The target is a PqqD family protein from Actinomycetes, and the binder is a nanobody (VHH).

Target sequence: MATRPDHDLTAQVRPDGYLELYSPRTGRRHRCGPRGTTMWLALQRSDWQPELAADEIAAHLGVDPHSIRCDIHAWLVHFREAGE

Starting binder: EVQLVESGGGVVQPGGSLRLSCAASGFPFGFNVLHWVRQAPGKGPEWVSSIVGILGYPLYADSVKGRFTISRDNSKNTLYLQMNSLRPEDTALYYCARTGYDDNLYVDEEPDFDYSSQGTLVTVSS

Predicted structure:
């Protein structure tokens, strides 16, 4: 059930600035737009701690972190599903 | 209306430095991806550098790594390219561009540039 992202997916930010995820298990590729790519970058910077990632993004935007936390959690669901 | 306006080009000797600016209007930087692209006389466009999202994640072409630095100033909605240790092969028209905006978390399509500036000439010569 639980799949570590580094083992199930390869991740690379391409020159266009969009994240690409590749699953060797399914052979599928997934692209994240700028919001999703930013979520991944913040997760990388926080050692995959969603609340810290959301707080960092919200601080940079000057917004209430609630909506960013919702986005982070939604993104994590899709990220895990991409590895399954 | 989305608009990108660059400045800072000029003539410089090899080994010199220049700083390019690109002022954006009609959109917040926010999550957007912004780029510097150059086109040397008689050649096609060459990607130089990108900066991703509000966190400012930089990407560089191998030919400029270690010499060029991309940055952004969100309060001025302005993108910068610091160019150091310039070489004659860096001579080109430099312009800034934005990758097509998509507010979705996941996308299935390859993005293209949707807006670009007119360009500012950088000439590196003895």
């Amino acid at each position: 059930m639980a799949t570590r992202p580094d083992h199930d997916l390869t991740a690379q930010v391409r020159p266009d600035g969009y994240l690409e995820l590749y699953s060797p298990r399914t052979g599928r590729r997934h692209r994240c737009g700028p919001r999703g790519t930013t979520m991944w970058l913040a997760l990388q910077r926080s050692d995959w701690q969603p609340e810290l990632a959301a707080d960092e993004i919200a601080a940079h935007l000057g917004v209430d972190p609630h909506s960013i936390r919702c986005d982070i959690h939604a993104w994590l669901v899709h990220f895990r599903e991409a590895g399954e | 209306e989305v608009q990108l306006v660059e400045s800072g080009g000029g003539v410089v000797q090899p080994g010199g430095s220049l700083r390019l600016s690109c002022a954006a209007s009609g959109f917040p930087f926010g999550f957007n991806v912004l780029h510097w692209v150059r086109q040397a006389p008689g050649k096609g466009p060459e990607w130089v550098s990108s900066i991703v999202g509000i966190l400012g994640y930089p990407l560089y072409a191998d030919s400029v790594k270690g010499r060029f630095t991309i940055s952004r100033d969100n309060s001025k909605n302005t993108l910068y390219l610091q160019m150091n240790s310039l070489r004659p092969e860096d001579t080109a028209l430099y312009y800034c561009a934005r990758t097509g905006y998509d507010d979705n978390l996941y996308v299935d399509e390859e993005p293209d540039f949707d807006y670009s500036s007119q360009g500012t000439l950088v000439t590196v010569s003895s």

The site spans the target's strands and loops at V13–Y18 and H30–G33, and helical surfaces around P34, L61 and W75. Numbering is sequential along each chain, not an antibody scheme. All structures and outcomes here are computed, not measured.

Each candidate mutates the reference, the best binder so far, which stays unless a replacement is stated. Mutations are always in the binder, and the residues they contact are the target's.

## Candidate 1

L59Y changes a contact with target P15, and V107I alters a valine that touches Y18 and pairs backbones with R31. This binder is predicted to underperform the reference badly. No reliable pose emerges, so contacts cannot explain why.

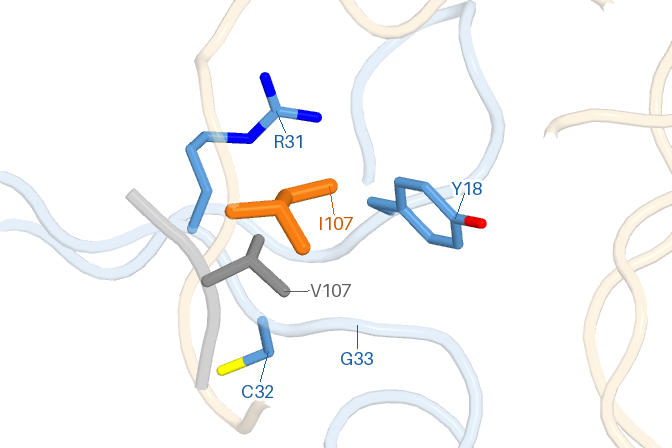
V107I near Y18 and R31, with the old side chain gray, the new orange and target residues blue. Here and below, any dashes link polar atoms that lie close in one sampled model; the text counts only contacts that most of the models share.

## Candidate 2

F31V, L55F and Y57T alter residues lying against the target's P34–A42 helix, while Y106P removes a hydrogen-bond partner of H78 and F79. When these are introduced, the predicted complex is far weaker. Its pose is uncertain, leaving the cause open.

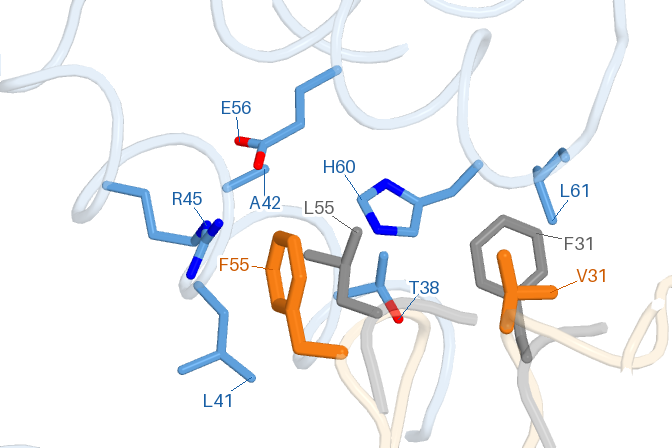
L55F and F31V near target T38, L41 and L61.

## Candidate 3

H35Y and G100W change contacts with target D16 and Y18. N104K replaces a residue grazing G33, and Y106L removes the ring against C32 and H78. With these present, the predicted grip stays about the same. Y35 gains a hydrogen bond to the D16 backbone, while positions 100 and 106 lose theirs, so gains may offset losses.

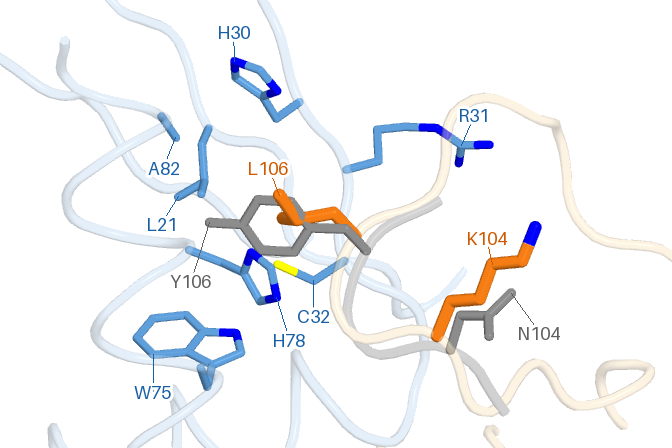
Y106L and N104K, with target C32, W75 and H78.

## Candidate 4

S50T and Y106F alter side chains that hydrogen-bond to the target backbone, the first at P15 and the second at H78 and F79. This binder is predicted to outbind the reference and replaces it. T50 keeps its bond, while F106 nestles among L21, H30, C32, W75 and H78. That largely nonpolar pocket probably suits a ring without a hydroxyl, though T50 may contribute.

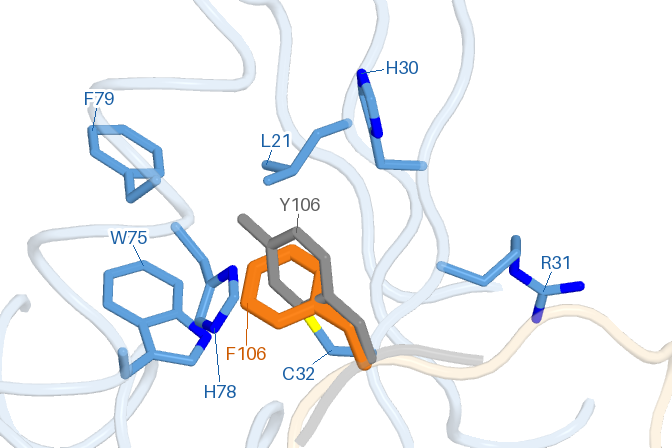
Y106F among target L21, H30, C32, W75 and H78.

## Candidate 5

Y101G removes a ring with no steady target contact, and N104G trims a residue grazing G33. When both are introduced, the modelled complex is tighter, and it becomes the reference. G104 forms backbone hydrogen bonds with G33 and G36, while binder D102 and D103 gain bonds to Y18 and R35. Glycine's flexibility may let the loop settle closer.

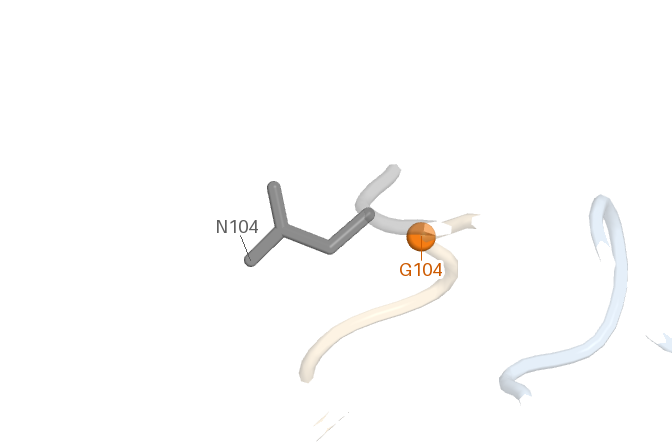
N104G, with no target residue near enough to draw.

## Candidate 6

V52I enlarges a contact with target G17 and T37, and D103N neutralizes a residue against P34 and R35. With both present, the binder's hold is expected to loosen. I52 reaches V13 and L41, but binder Y57 leaves V13, and N103 loses the backbone bond to R35. Either loss could matter.

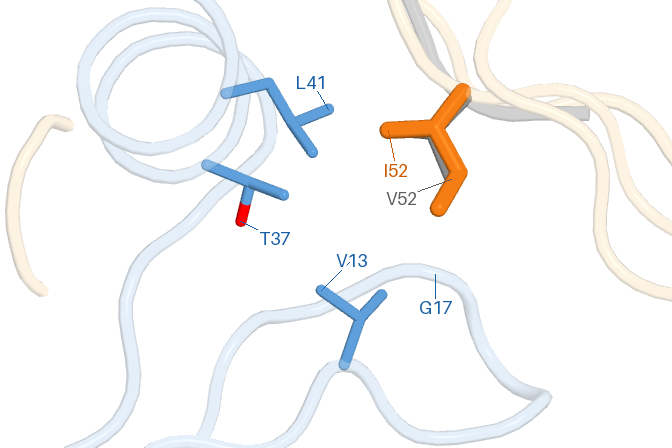
V52I near target V13, G17, T37 and L41.

## Candidate 7

V33L lengthens a side chain against target G17 and P34, and G101R adds charge near Y18. This binder is predicted to fall far short of the reference. L33 shifts from G17 to T37, and binder V52 and Y57 lose contacts, suggesting crowding.

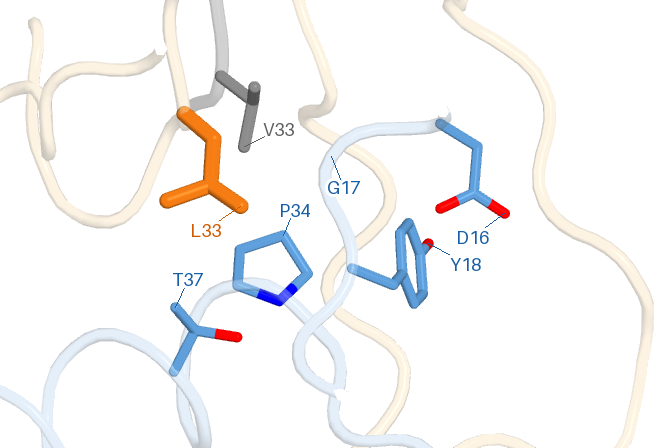
V33L near target G17, P34 and T37.

## Candidate 8

F31G removes the ring between target P34 and L61, and L59G a contact with V13. G104Q alters the glycine bonded to G33 and G36, and F106I the ring beside W75. With these introduced, the computed complex is much weaker. Q104 retains backbone bonds, but G31 and G59 hardly reach the target and I106 keeps only H78. Lost nonpolar packing is a likely cause.

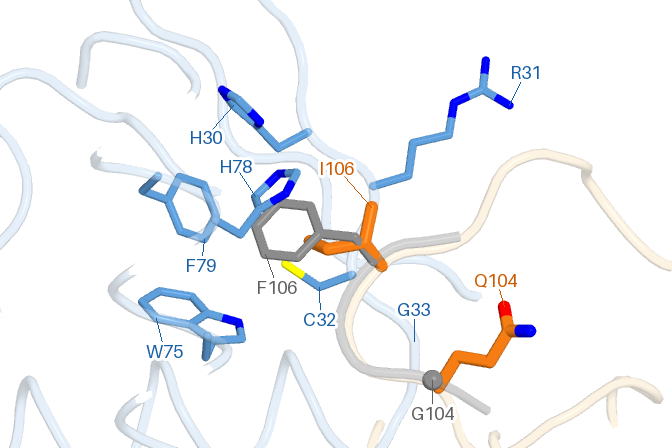
F106I and G104Q near target G33, W75 and H78.

## Candidate 9

F31Y and V52I enlarge residues touching target T38 and G17, respectively. D102N alters a hydrogen-bond partner of Y18, and F106G deletes the ring beside W75. With these present, the predicted hold loosens sharply. Y31 loses I57, N102 loses the Y18 bond, and G106 leaves its pocket nearly empty, plausibly a major cost.

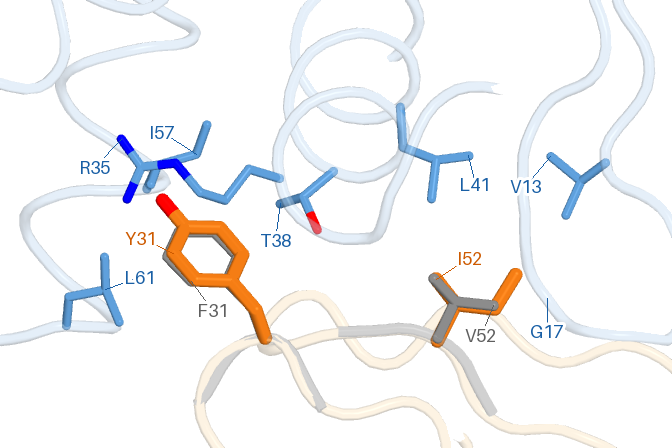
F31Y and V52I near target V13, T38 and L61.

## Candidate 10

F31E puts a charge where the ring meets target I57 and L61, and L55T shortens a contact with L41 and A42. This binder is predicted to underperform the reference by a wide margin. No dependable pose results, though polar groups probably suit these greasy surfaces poorly.

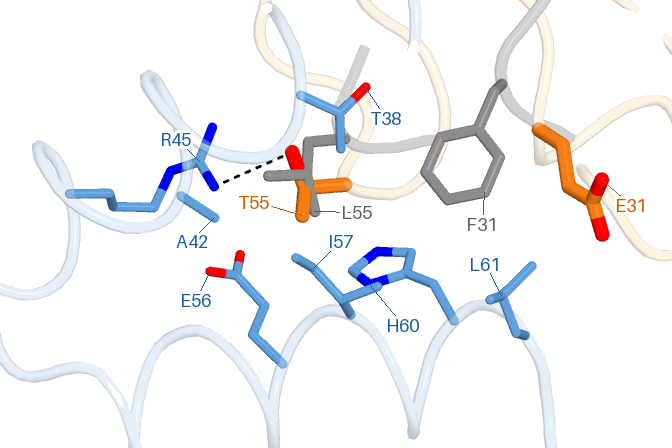
L55T and F31E near target T38, A42, I57 and L61.

## Candidate 11

T50I removes the hydroxyl bonded to target P15, and L105G the side chain against R35, G36, D71, A74 and W75. When both are introduced, the predicted complex is weaker. Both new residues merely brush the target, and a new salt bridge from binder D102 to R35 apparently cannot compensate.

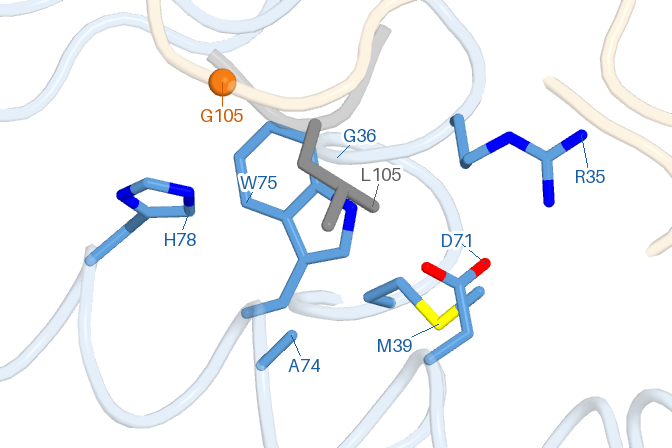
L105G near target R35, D71, A74 and W75.

## Candidate 12

V33T adds polarity against target G17 and P34, while E110Q neutralizes a charge near D16 that pairs with R31. With both present, the hold is expected to loosen greatly. T33 makes only glancing contact and the salt bridge disappears, probably outweighing any relief of repulsion from D16.

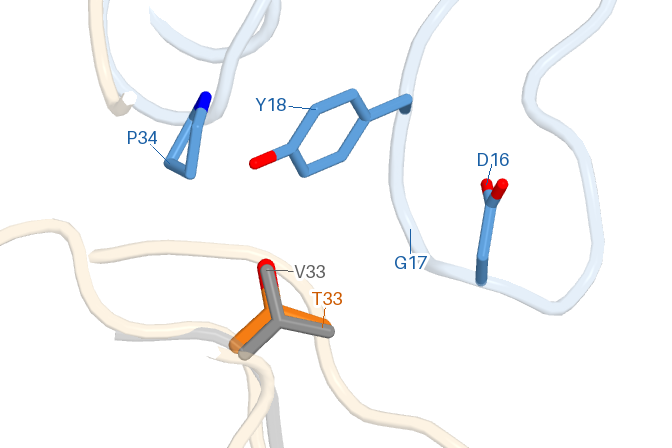
V33T near target D16, G17 and P34.

## Candidate 13

F31T and I54P alter contacts with target L61, V52I one with G17, and D103E one with R35. This binder is predicted to trail the reference badly. E103 keeps its backbone bond and P54 touches T38 and L61, but T31 only skims P34 and L61. The missing ring may explain much of the drop.

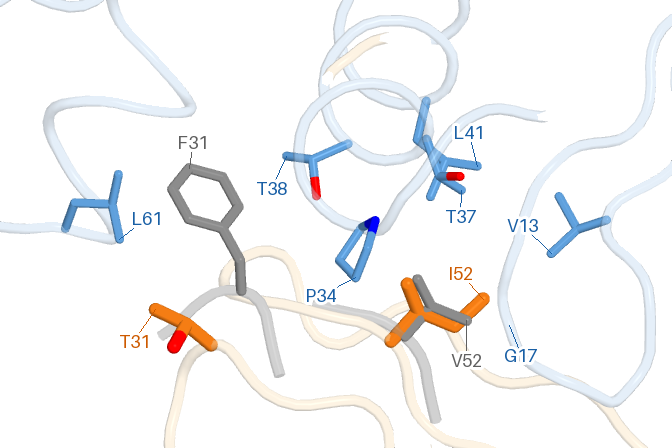
F31T and V52I near target G17, P34 and L61.

## Candidate 14

V33P and V52L alter two contacts with target G17. I54V shortens a residue on H60 and L61, and G100V replaces a glycine grazing Y18. When these are introduced, the modelled complex is tighter, and it becomes the reference.

P33 and V54 keep their partners, L52 trades T37 for V13, and V100 makes no steady contact. Binder H35 gains a hydrogen bond to the P15 backbone, binder F113 meets D16, and binder E110 no longer sits near that like charge. Better seating around this target loop may explain the gain, which no single mutation can claim.

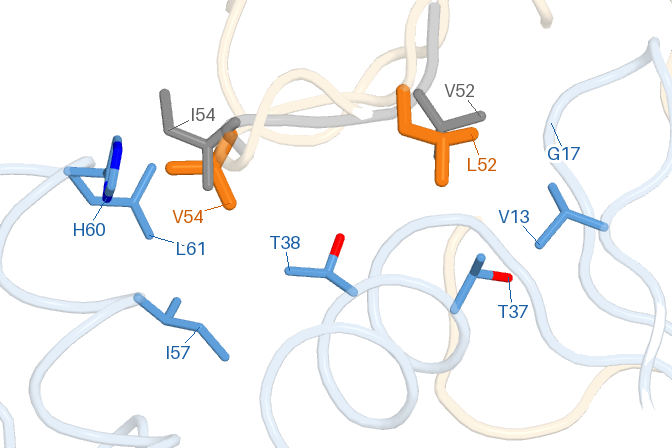
V52L and I54V near target V13, G17, H60 and L61.

## Candidate 15

G30D adds charge near target L61, and P33V restores valine against G17 and P34. D102N and V107T alter two partners of Y18. With these present, the predicted hold loosens. D30 gains contact with L61, but N102 loses its hydrogen bond, T107 packs less extensively, and binder H35 loses its P15 bond. These losses probably add up.

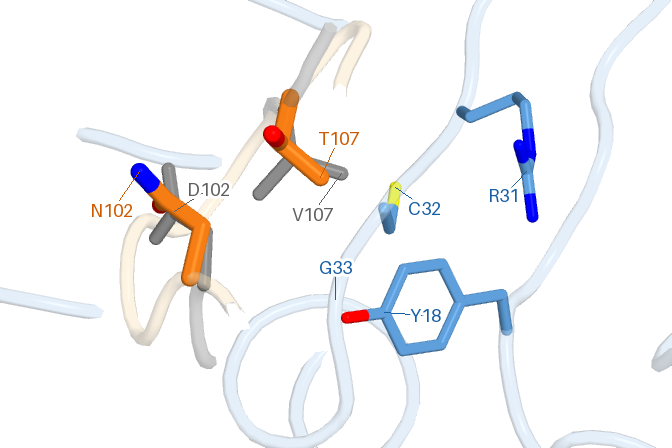
V107T and D102N near target Y18, R31 and G33.

## Candidate 16

P33T changes the proline against target G17 and P34, and G101D adds an acid near Y18. This binder is predicted to underperform the reference severely. T33 keeps both partners, but binder F31 loses P34, H35 its P15 bond, and L59 its V13 contact, suggesting a wider shift in seating.

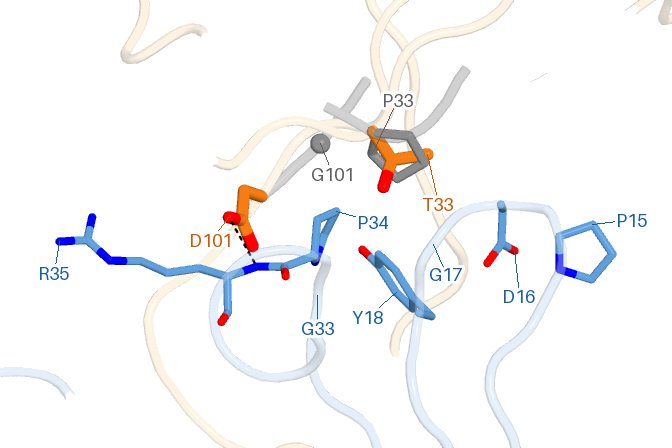
P33T and G101D near target G17, Y18 and P34.

## Candidate 17

F31Y adds a hydroxyl to the ring against target T38, I57 and L61, and V107T puts one against Y18, R31 and G33. When both are introduced, the computed complex is far weaker. Y31 trades I57 for M39, while T107 keeps its backbone bond but rests only on Y18. The cost of burying hydroxyls may be responsible.

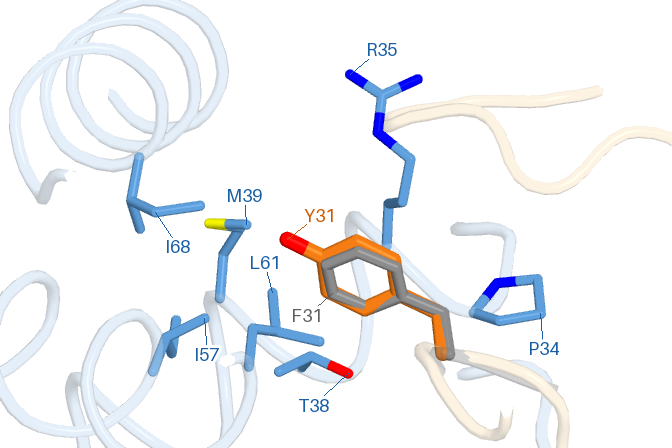
F31Y near target T38, M39, I57 and L61.

## The resulting design

Candidate 14 is best overall and is predicted to bind far better than the start. It carries V33P, S50T, V52L, I54V, G100V, Y101G, N104G and Y106F.

Final sequence: EVQLVESGGGVVQPGGSLRLSCAASGFPFGFNPLHWVRQAPGKGPEWVSTILGVLGYPLYADSVKGRFTISRDNSKNTLYLQMNSLRPEDTALYYCARTVGDDGLFVDEEPDFDYSSQGTLVTVSS

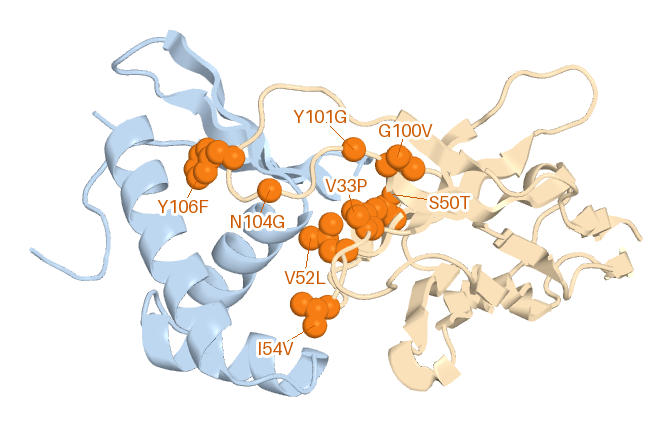
The final complex, with the target pale blue, the binder pale orange and mutated side chains as orange spheres.

## What this target wants

The predictions favor phenylalanine at binder positions 31 and 106, one between target P34 and L61 and the other beside L21 and W75. Leucines at 55 and 105 cover neighboring helical surfaces. Glycines at 101 and 104 appear to help the binder's loop bond to the target's G33–G36 backbone, while V107 pairs with R31. Around target V13–G17, the favored combination is compact, nonpolar P33, hydrogen-bonding T50 and aliphatic L52.

Because every mutation comes with others, these preferences are inferences. The predictions argue against shrinking or adding polarity to 31, stripping the side chain from 105 or 106, placing leucine or threonine at 33, charging 101, or making 55 or 107 polar.